The target is the putative 60S ribosomal protein L38 from Entamoeba.

Target sequence (residues written without a prefix): MRELNLKRVGWFPKQVQEFKQILKLLKSGSIRAVRVKTNGENTKFKVRCAKYLYTYICADKAKAEELKKAIPKDIHVVEIAKKAPKAE

Starting antibody Fv (heavy chain H:, light chain L:, each numbered sequentially): VH: QVQLVQSGAEVKKPGASVKVSCKASGYTFLDYTLNWVRQAPRQGLEWMGMIYPLLGTIRYAQKFKDRVTMTRDTSTSTVYMELSSLRSEDTAVYYCARLPFPNPSLRYSYWGQGTLVTVSS VL: DIVMTQTPLSLSVTPGQPASISCRSSESLVDDEGINYLYWYLHKPGQPPQLLIYLASKRLSGVPDRFSGSGSGTDFTLKISRVEAEDVGVYYCMQAWGGDYTFGGGTKVEIK

All structures and binding outcomes here are computed rather than measured, so read them as predictions.

## Step 1

What happens with H:N103S and H:L106D in CDR-H3?

Result: A large predicted loss. In the parent sequence, H:N103 hydrogen-bonds to the backbones of K73 and D74, while H:L106 rests against D74. An aspartate there may repel D74, but the variant has no reliable pose to confirm this.

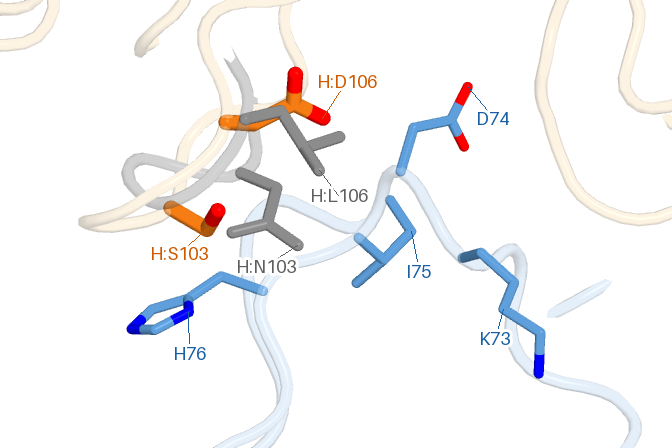
H:N103S and H:L106D overlaid on the parent pose near K73–H76, with old side chains gray, new ones orange and target residues blue. Only one of the repeated predictions is pictured each time, with dashes for its possible hydrogen bonds; the text follows the consensus of the predictions, so the two can differ.

## Step 2

How does H:N103M fare alongside L:D32S in CDR-L1?

Result: The modelled interface deteriorates sharply, leaving no dependable pose. L:D32 has no stable target contact to lose, so the likelier cause is removing the hydrogen-bonding amide of H:N103.

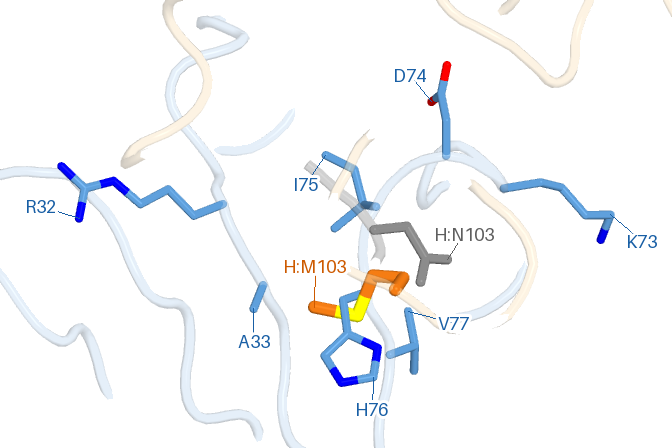
H:N103M overlaid on the parent pose near R32 and K73–V77.

## Step 3

What do H:R107K, L:I35N and L:A96S do together?

Result: A large predicted gain, and this becomes the parent sequence. These positions, in CDR-H3, CDR-L1 and CDR-L3, make no lasting target contact before or after. Elsewhere, H:F101 gains contact with D74 and I75, and H:Y32 with D74, while contacts such as H:P102 with I75 lapse. The swaps may act indirectly by reshaping the loops.

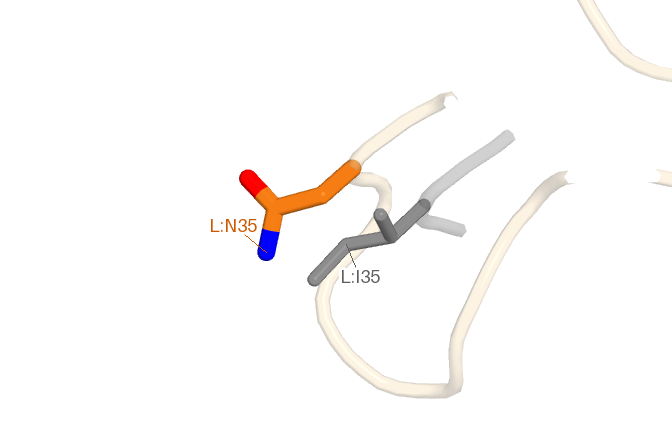
L:I35N, with no target residue close enough to draw.

## Step 4

What follows from H:Y52F in CDR-H2 plus H:N103L?

Result: The variant is predicted to bind much more weakly and cannot be placed reliably. In the parent sequence, H:Y52 hydrogen-bonds to the A70 backbone and H:N103 to the I75 backbone. Both replacements keep similar bulk without the polar group, suggesting that shape alone is insufficient.

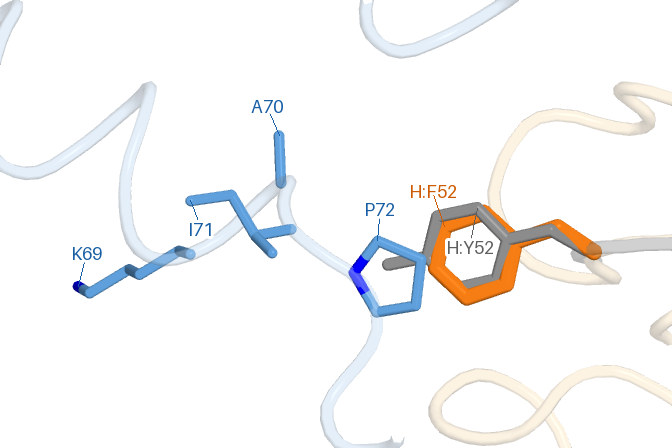
H:Y52F overlaid on the parent pose beside K69–P72.

## Step 5

How about H:Y32N in CDR-H1 with H:T57Y in CDR-H2?

Result: The predicted effect is strongly negative. H:Y32 lies against K73 and D74, and H:T57 hydrogen-bonds to the K27 backbone. Asparagine offers less surface and tyrosine may be too long to mimic threonine, though no trustworthy pose tests either idea.

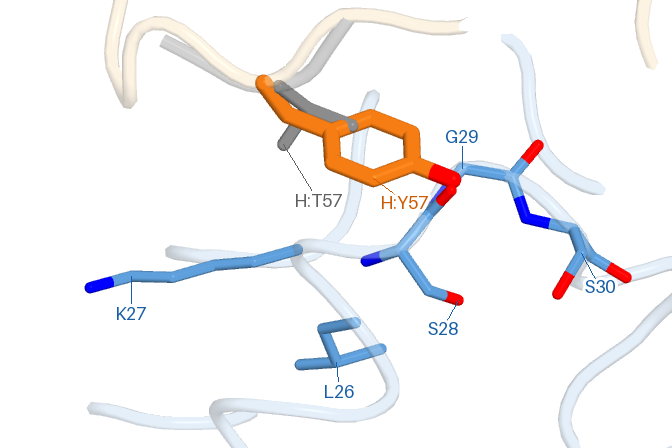
H:T57Y overlaid on the parent pose beside L26–S30.

## Step 6

What if CDR-H3 takes H:P102S and H:S105G?

Result: The modelled interface improves, and both swaps carry forward. Where proline leans on R32, H:S102 hydrogen-bonds to the backbones of R32 and H76 and pairs its own backbone with that of D74. Serine's hydroxyl and backbone NH, both absent from proline, plausibly outweigh losses such as the H:D31 salt bridge to K73. H:G105 stays off the target but may help the loop adjust.

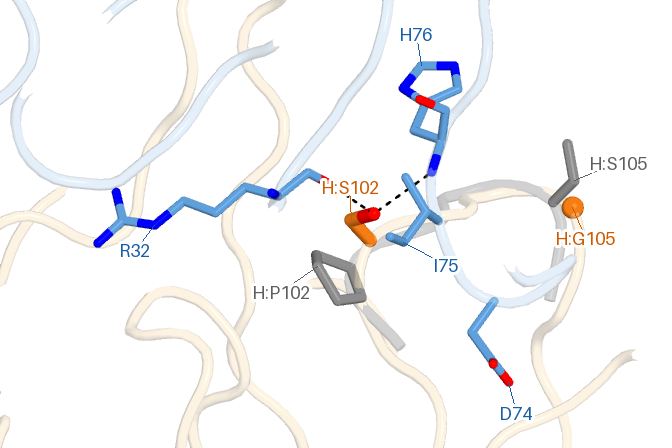
H:P102S and H:S105G with R32 and D74–H76.

## Step 7

What comes of H:Y52L with L:W97Y in CDR-L3?

Result: A large predicted loss, with the pose unresolved. Leucine cannot reproduce the H:Y52 hydrogen bond to A70 or its ring contact with A70 and P72. Tyrosine may also cover R32 less well than L:W97 does.

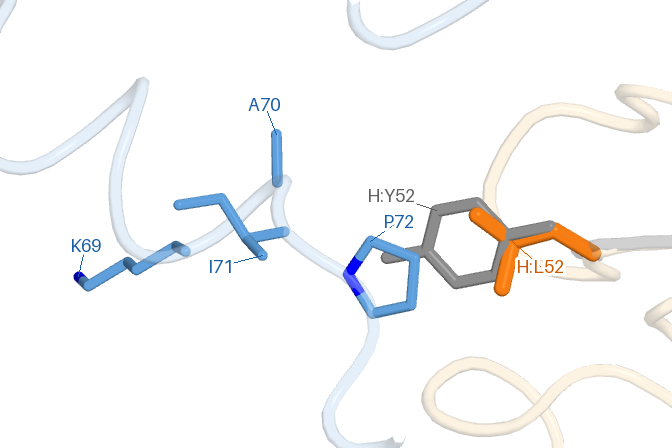
H:Y52L overlaid on the parent pose beside K69–P72.

## Step 8

How do L:G98T and L:Y101R in CDR-L3 affect binding?

Result: This design is predicted to bind more tightly and becomes the parent sequence. L:G98 only grazes R32, and neither new side chain engages the target steadily. H:S102 now nestles against R32 and H:L106 regains D74, while H:Y32 loses D74. The benefit appears indirect.

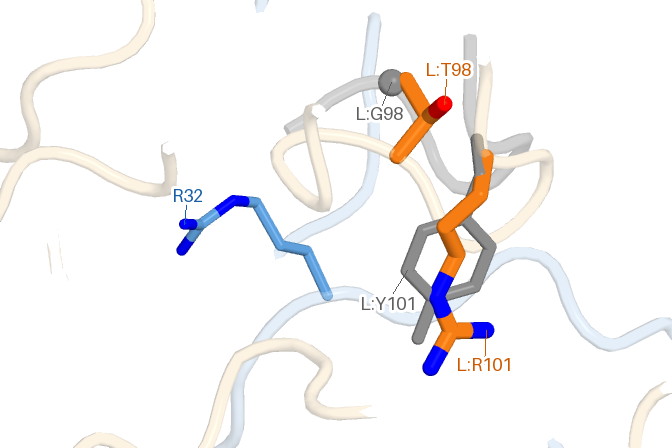
L:G98T and L:Y101R with R32.

## Step 9

What is the effect of H:Y32Q with L:W97E?

Result: A predicted loss. Glutamate forms a salt bridge with R32 but gives up tryptophan's packing and backbone hydrogen bond there. H:Q32 scarcely reaches K73, and H:S102 no longer packs against R32. The new charge pair apparently cannot compensate for the missing aromatic surfaces.

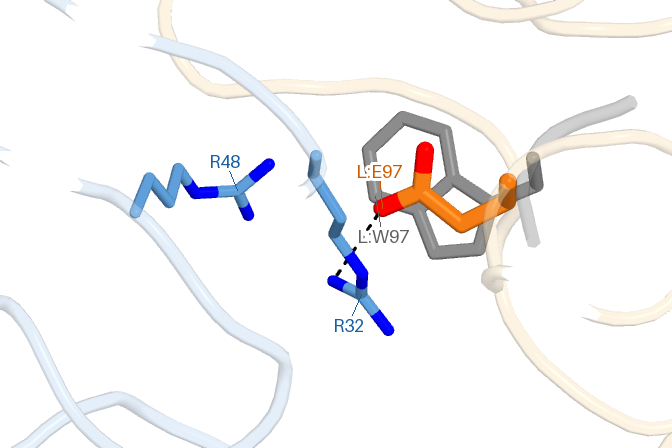
L:W97E with R32 and R48.

## Step 10

What about H:Y52W combined with L:W97D?

Result: The modelled interface deteriorates greatly. H:W52 spreads over A70, I71 and P72 but lacks tyrosine's hydrogen bond to A70, and nearby CDR-H2 contacts with A70, L26 and S28 disappear. L:D97 trades packing against R32 for a salt bridge. Either swap could be responsible.

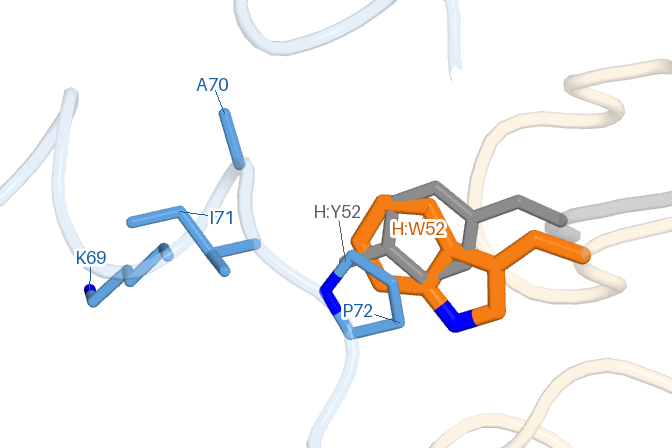
H:Y52W beside K69–P72.

## Step 11

How does the design respond to H:R59N in CDR-H2 and H:F101Y in CDR-H3?

Result: It is predicted to bind more weakly. H:Y101 keeps its contact with D74 and I75 and adds a hydrogen bond to the I31 backbone. However, the shorter H:N59 loses arginine's bond to the S28 backbone and its contact with G29, and the H:T57 bond to K27 breaks. The CDR-H2 losses probably dominate.

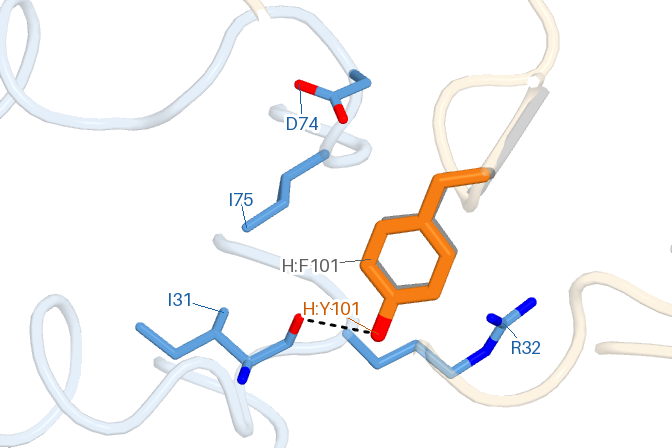
H:F101Y with I31, R32, D74 and I75.

## Step 12

What do H:L54A in CDR-H2 and H:S102Y bring?

Result: A strongly negative predicted effect. Alanine loses leucine's contact with A70. H:Y102 lies against I31, R32 and I75 and pairs with the target backbone, but serine's side-chain hydrogen bonds are gone. The added bulk seemingly fails to repay these losses.

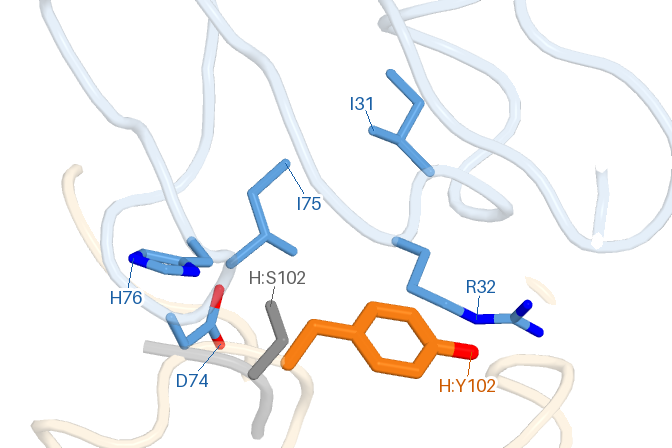
H:S102Y with I31, R32 and D74–H76.

## Step 13

What happens when H:I58T in CDR-H2 joins H:F101G and H:S102T?

Result: The modelled interface deteriorates. H:T102 retains a hydroxyl and all of serine's contacts, while H:T58, like the isoleucine before it, stays off the target. Glycine gives up the ring that meets D74 and I75, a plausible cause, though CDR-H2 contacts with L26, K27 and A70 also slip.

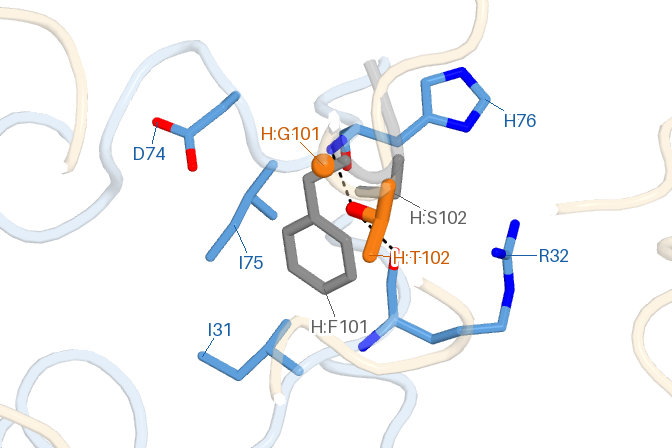
H:S102T and H:F101G with I31, R32 and D74–H76.

## Step 14

How do H:T57W and H:L106S fare?

Result: Binding is predicted to be much weaker. Tryptophan reaches L23, L26 and K27 but forfeits threonine's hydrogen bond to the K27 backbone. Neighbouring H:L54 and H:L55 lose their contacts, perhaps crowded out by the ring, and the smaller H:S106 no longer meets D74.

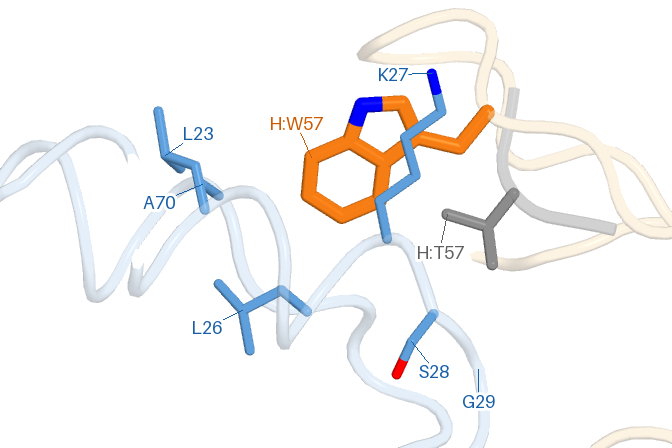
H:T57W with L23, L26–G29 and A70.

## Step 15

What if H:Y32E is paired with H:P104I in CDR-H3?

Result: The predicted loss is large, and no credible pose emerges. In the parent sequence, H:Y32 contacts K73 and H:P104 contacts target H76. Losing the aromatic ring or proline's restraint on the loop could matter, even with an acid offered to K73.

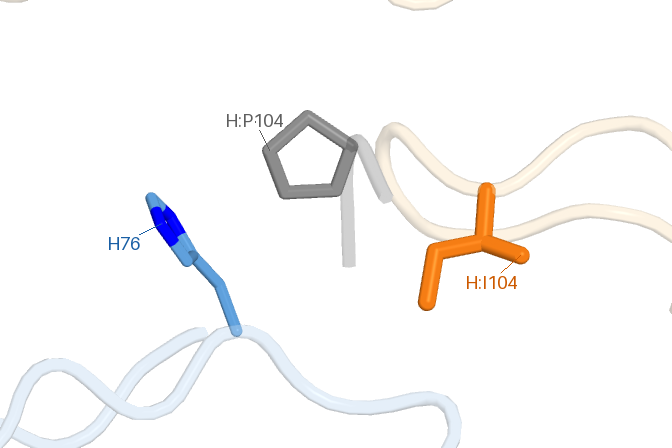
H:P104I overlaid on the parent pose beside target H76.

## Step 16

What changes with H:L106R and, in CDR-L1, L:Y37W?

Result: The predicted effect is strongly negative. Arginine gives up leucine's contact with D74 and merely brushes K73, forming no salt bridge. L:W37 sits against R32 as tyrosine does. These modest contact changes do not explain the size of the loss.

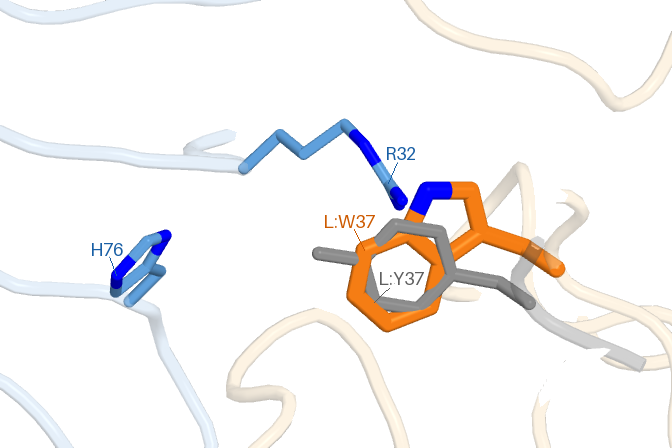
L:Y37W with target R32 and H76.

## Step 17

What do the reversions H:S102P and L:T98G do?

Result: The modelled interface deteriorates sharply. Proline loses serine's hydrogen bonds to R32, D74 and H76, and L:G98 only skims R32. A new salt bridge from L:E27 to R32 appears insufficient to compensate.

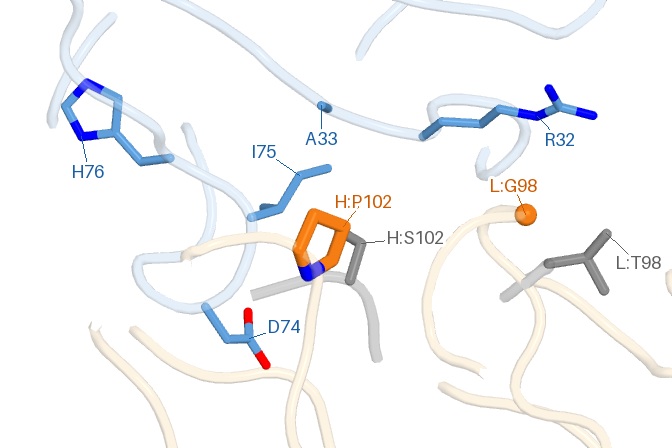
H:S102P and L:T98G with R32, A33 and D74–H76.

## Step 18

How does H:S102P fare with H:G56D in CDR-H2?

Result: A large predicted loss. Neither H:G56 nor H:D56 holds a target contact. H:P102 still touches R32, but serine's hydrogen bonds vanish again. Similar losses with different partner swaps point to H:S102, although no variant isolates it.

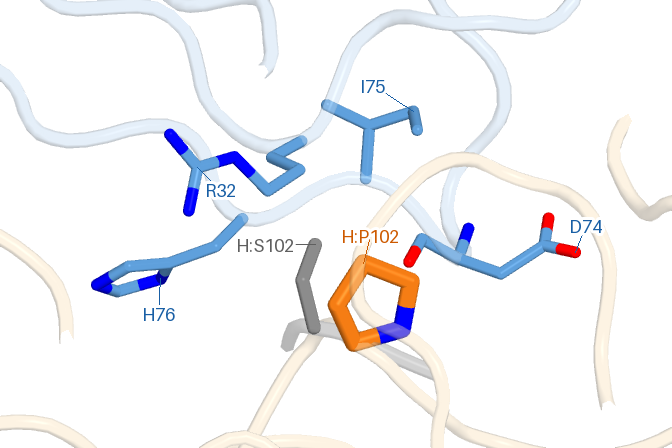
H:S102P with R32 and D74–H76.

## The best design

The design from step 8 ranks highest, with a confidently modelled interface and a large predicted gain over the start. It carries H:P102S, H:S105G, H:R107K, L:I35N, L:A96S, L:G98T and L:Y101R.

Its sequence: VH: QVQLVQSGAEVKKPGASVKVSCKASGYTFLDYTLNWVRQAPRQGLEWMGMIYPLLGTIRYAQKFKDRVTMTRDTSTSTVYMELSSLRSEDTAVYYCARLPFSNPGLKYSYWGQGTLVTVSS VL: DIVMTQTPLSLSVTPGQPASISCRSSESLVDDEGNNYLYWYLHKPGQPPQLLIYLASKRLSGVPDRFSGSGSGTDFTLKISRVEAEDVGVYYCMQSWTGDRTFGGGTKVEIK

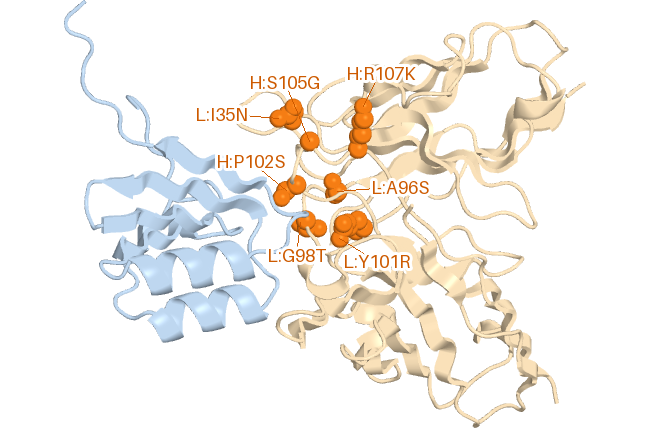
The whole final complex, with the target pale blue, the binder pale orange and side chains that differ from the start as orange spheres.

## What does this target want from a binder?

The predictions favor hydrogen bonds to the target's backbone, supported by nonpolar packing. Because swaps always come in groups, each preference is an inference.

In CDR-H3, they favor a small hydroxyl side chain at H:102 and asparagine at H:103 along K73–H76, flanked by H:F101, H:P104 and H:L106. H:D31, H:T33 and aromatic H:Y32 hold K73 and D74 from CDR-H1.

In CDR-H2, they favor the hydroxyls of H:Y52 and H:T57 and the long reach of H:R59, which bond to the backbones of A70, K27 and S28, with leucines at H:54 and H:55 alongside. On the light chain, aromatic L:W97 and L:Y37 meet R32, while acidic L:E33 pairs with R35. Loop positions that stay off the target can also bring predicted gains.

The predictions argue against proline at H:102, bulky rings at H:57 or H:102, replacing H:Y52 or H:N103, and trading the aromatics at H:32 or L:97 for acids, even beside a basic target residue.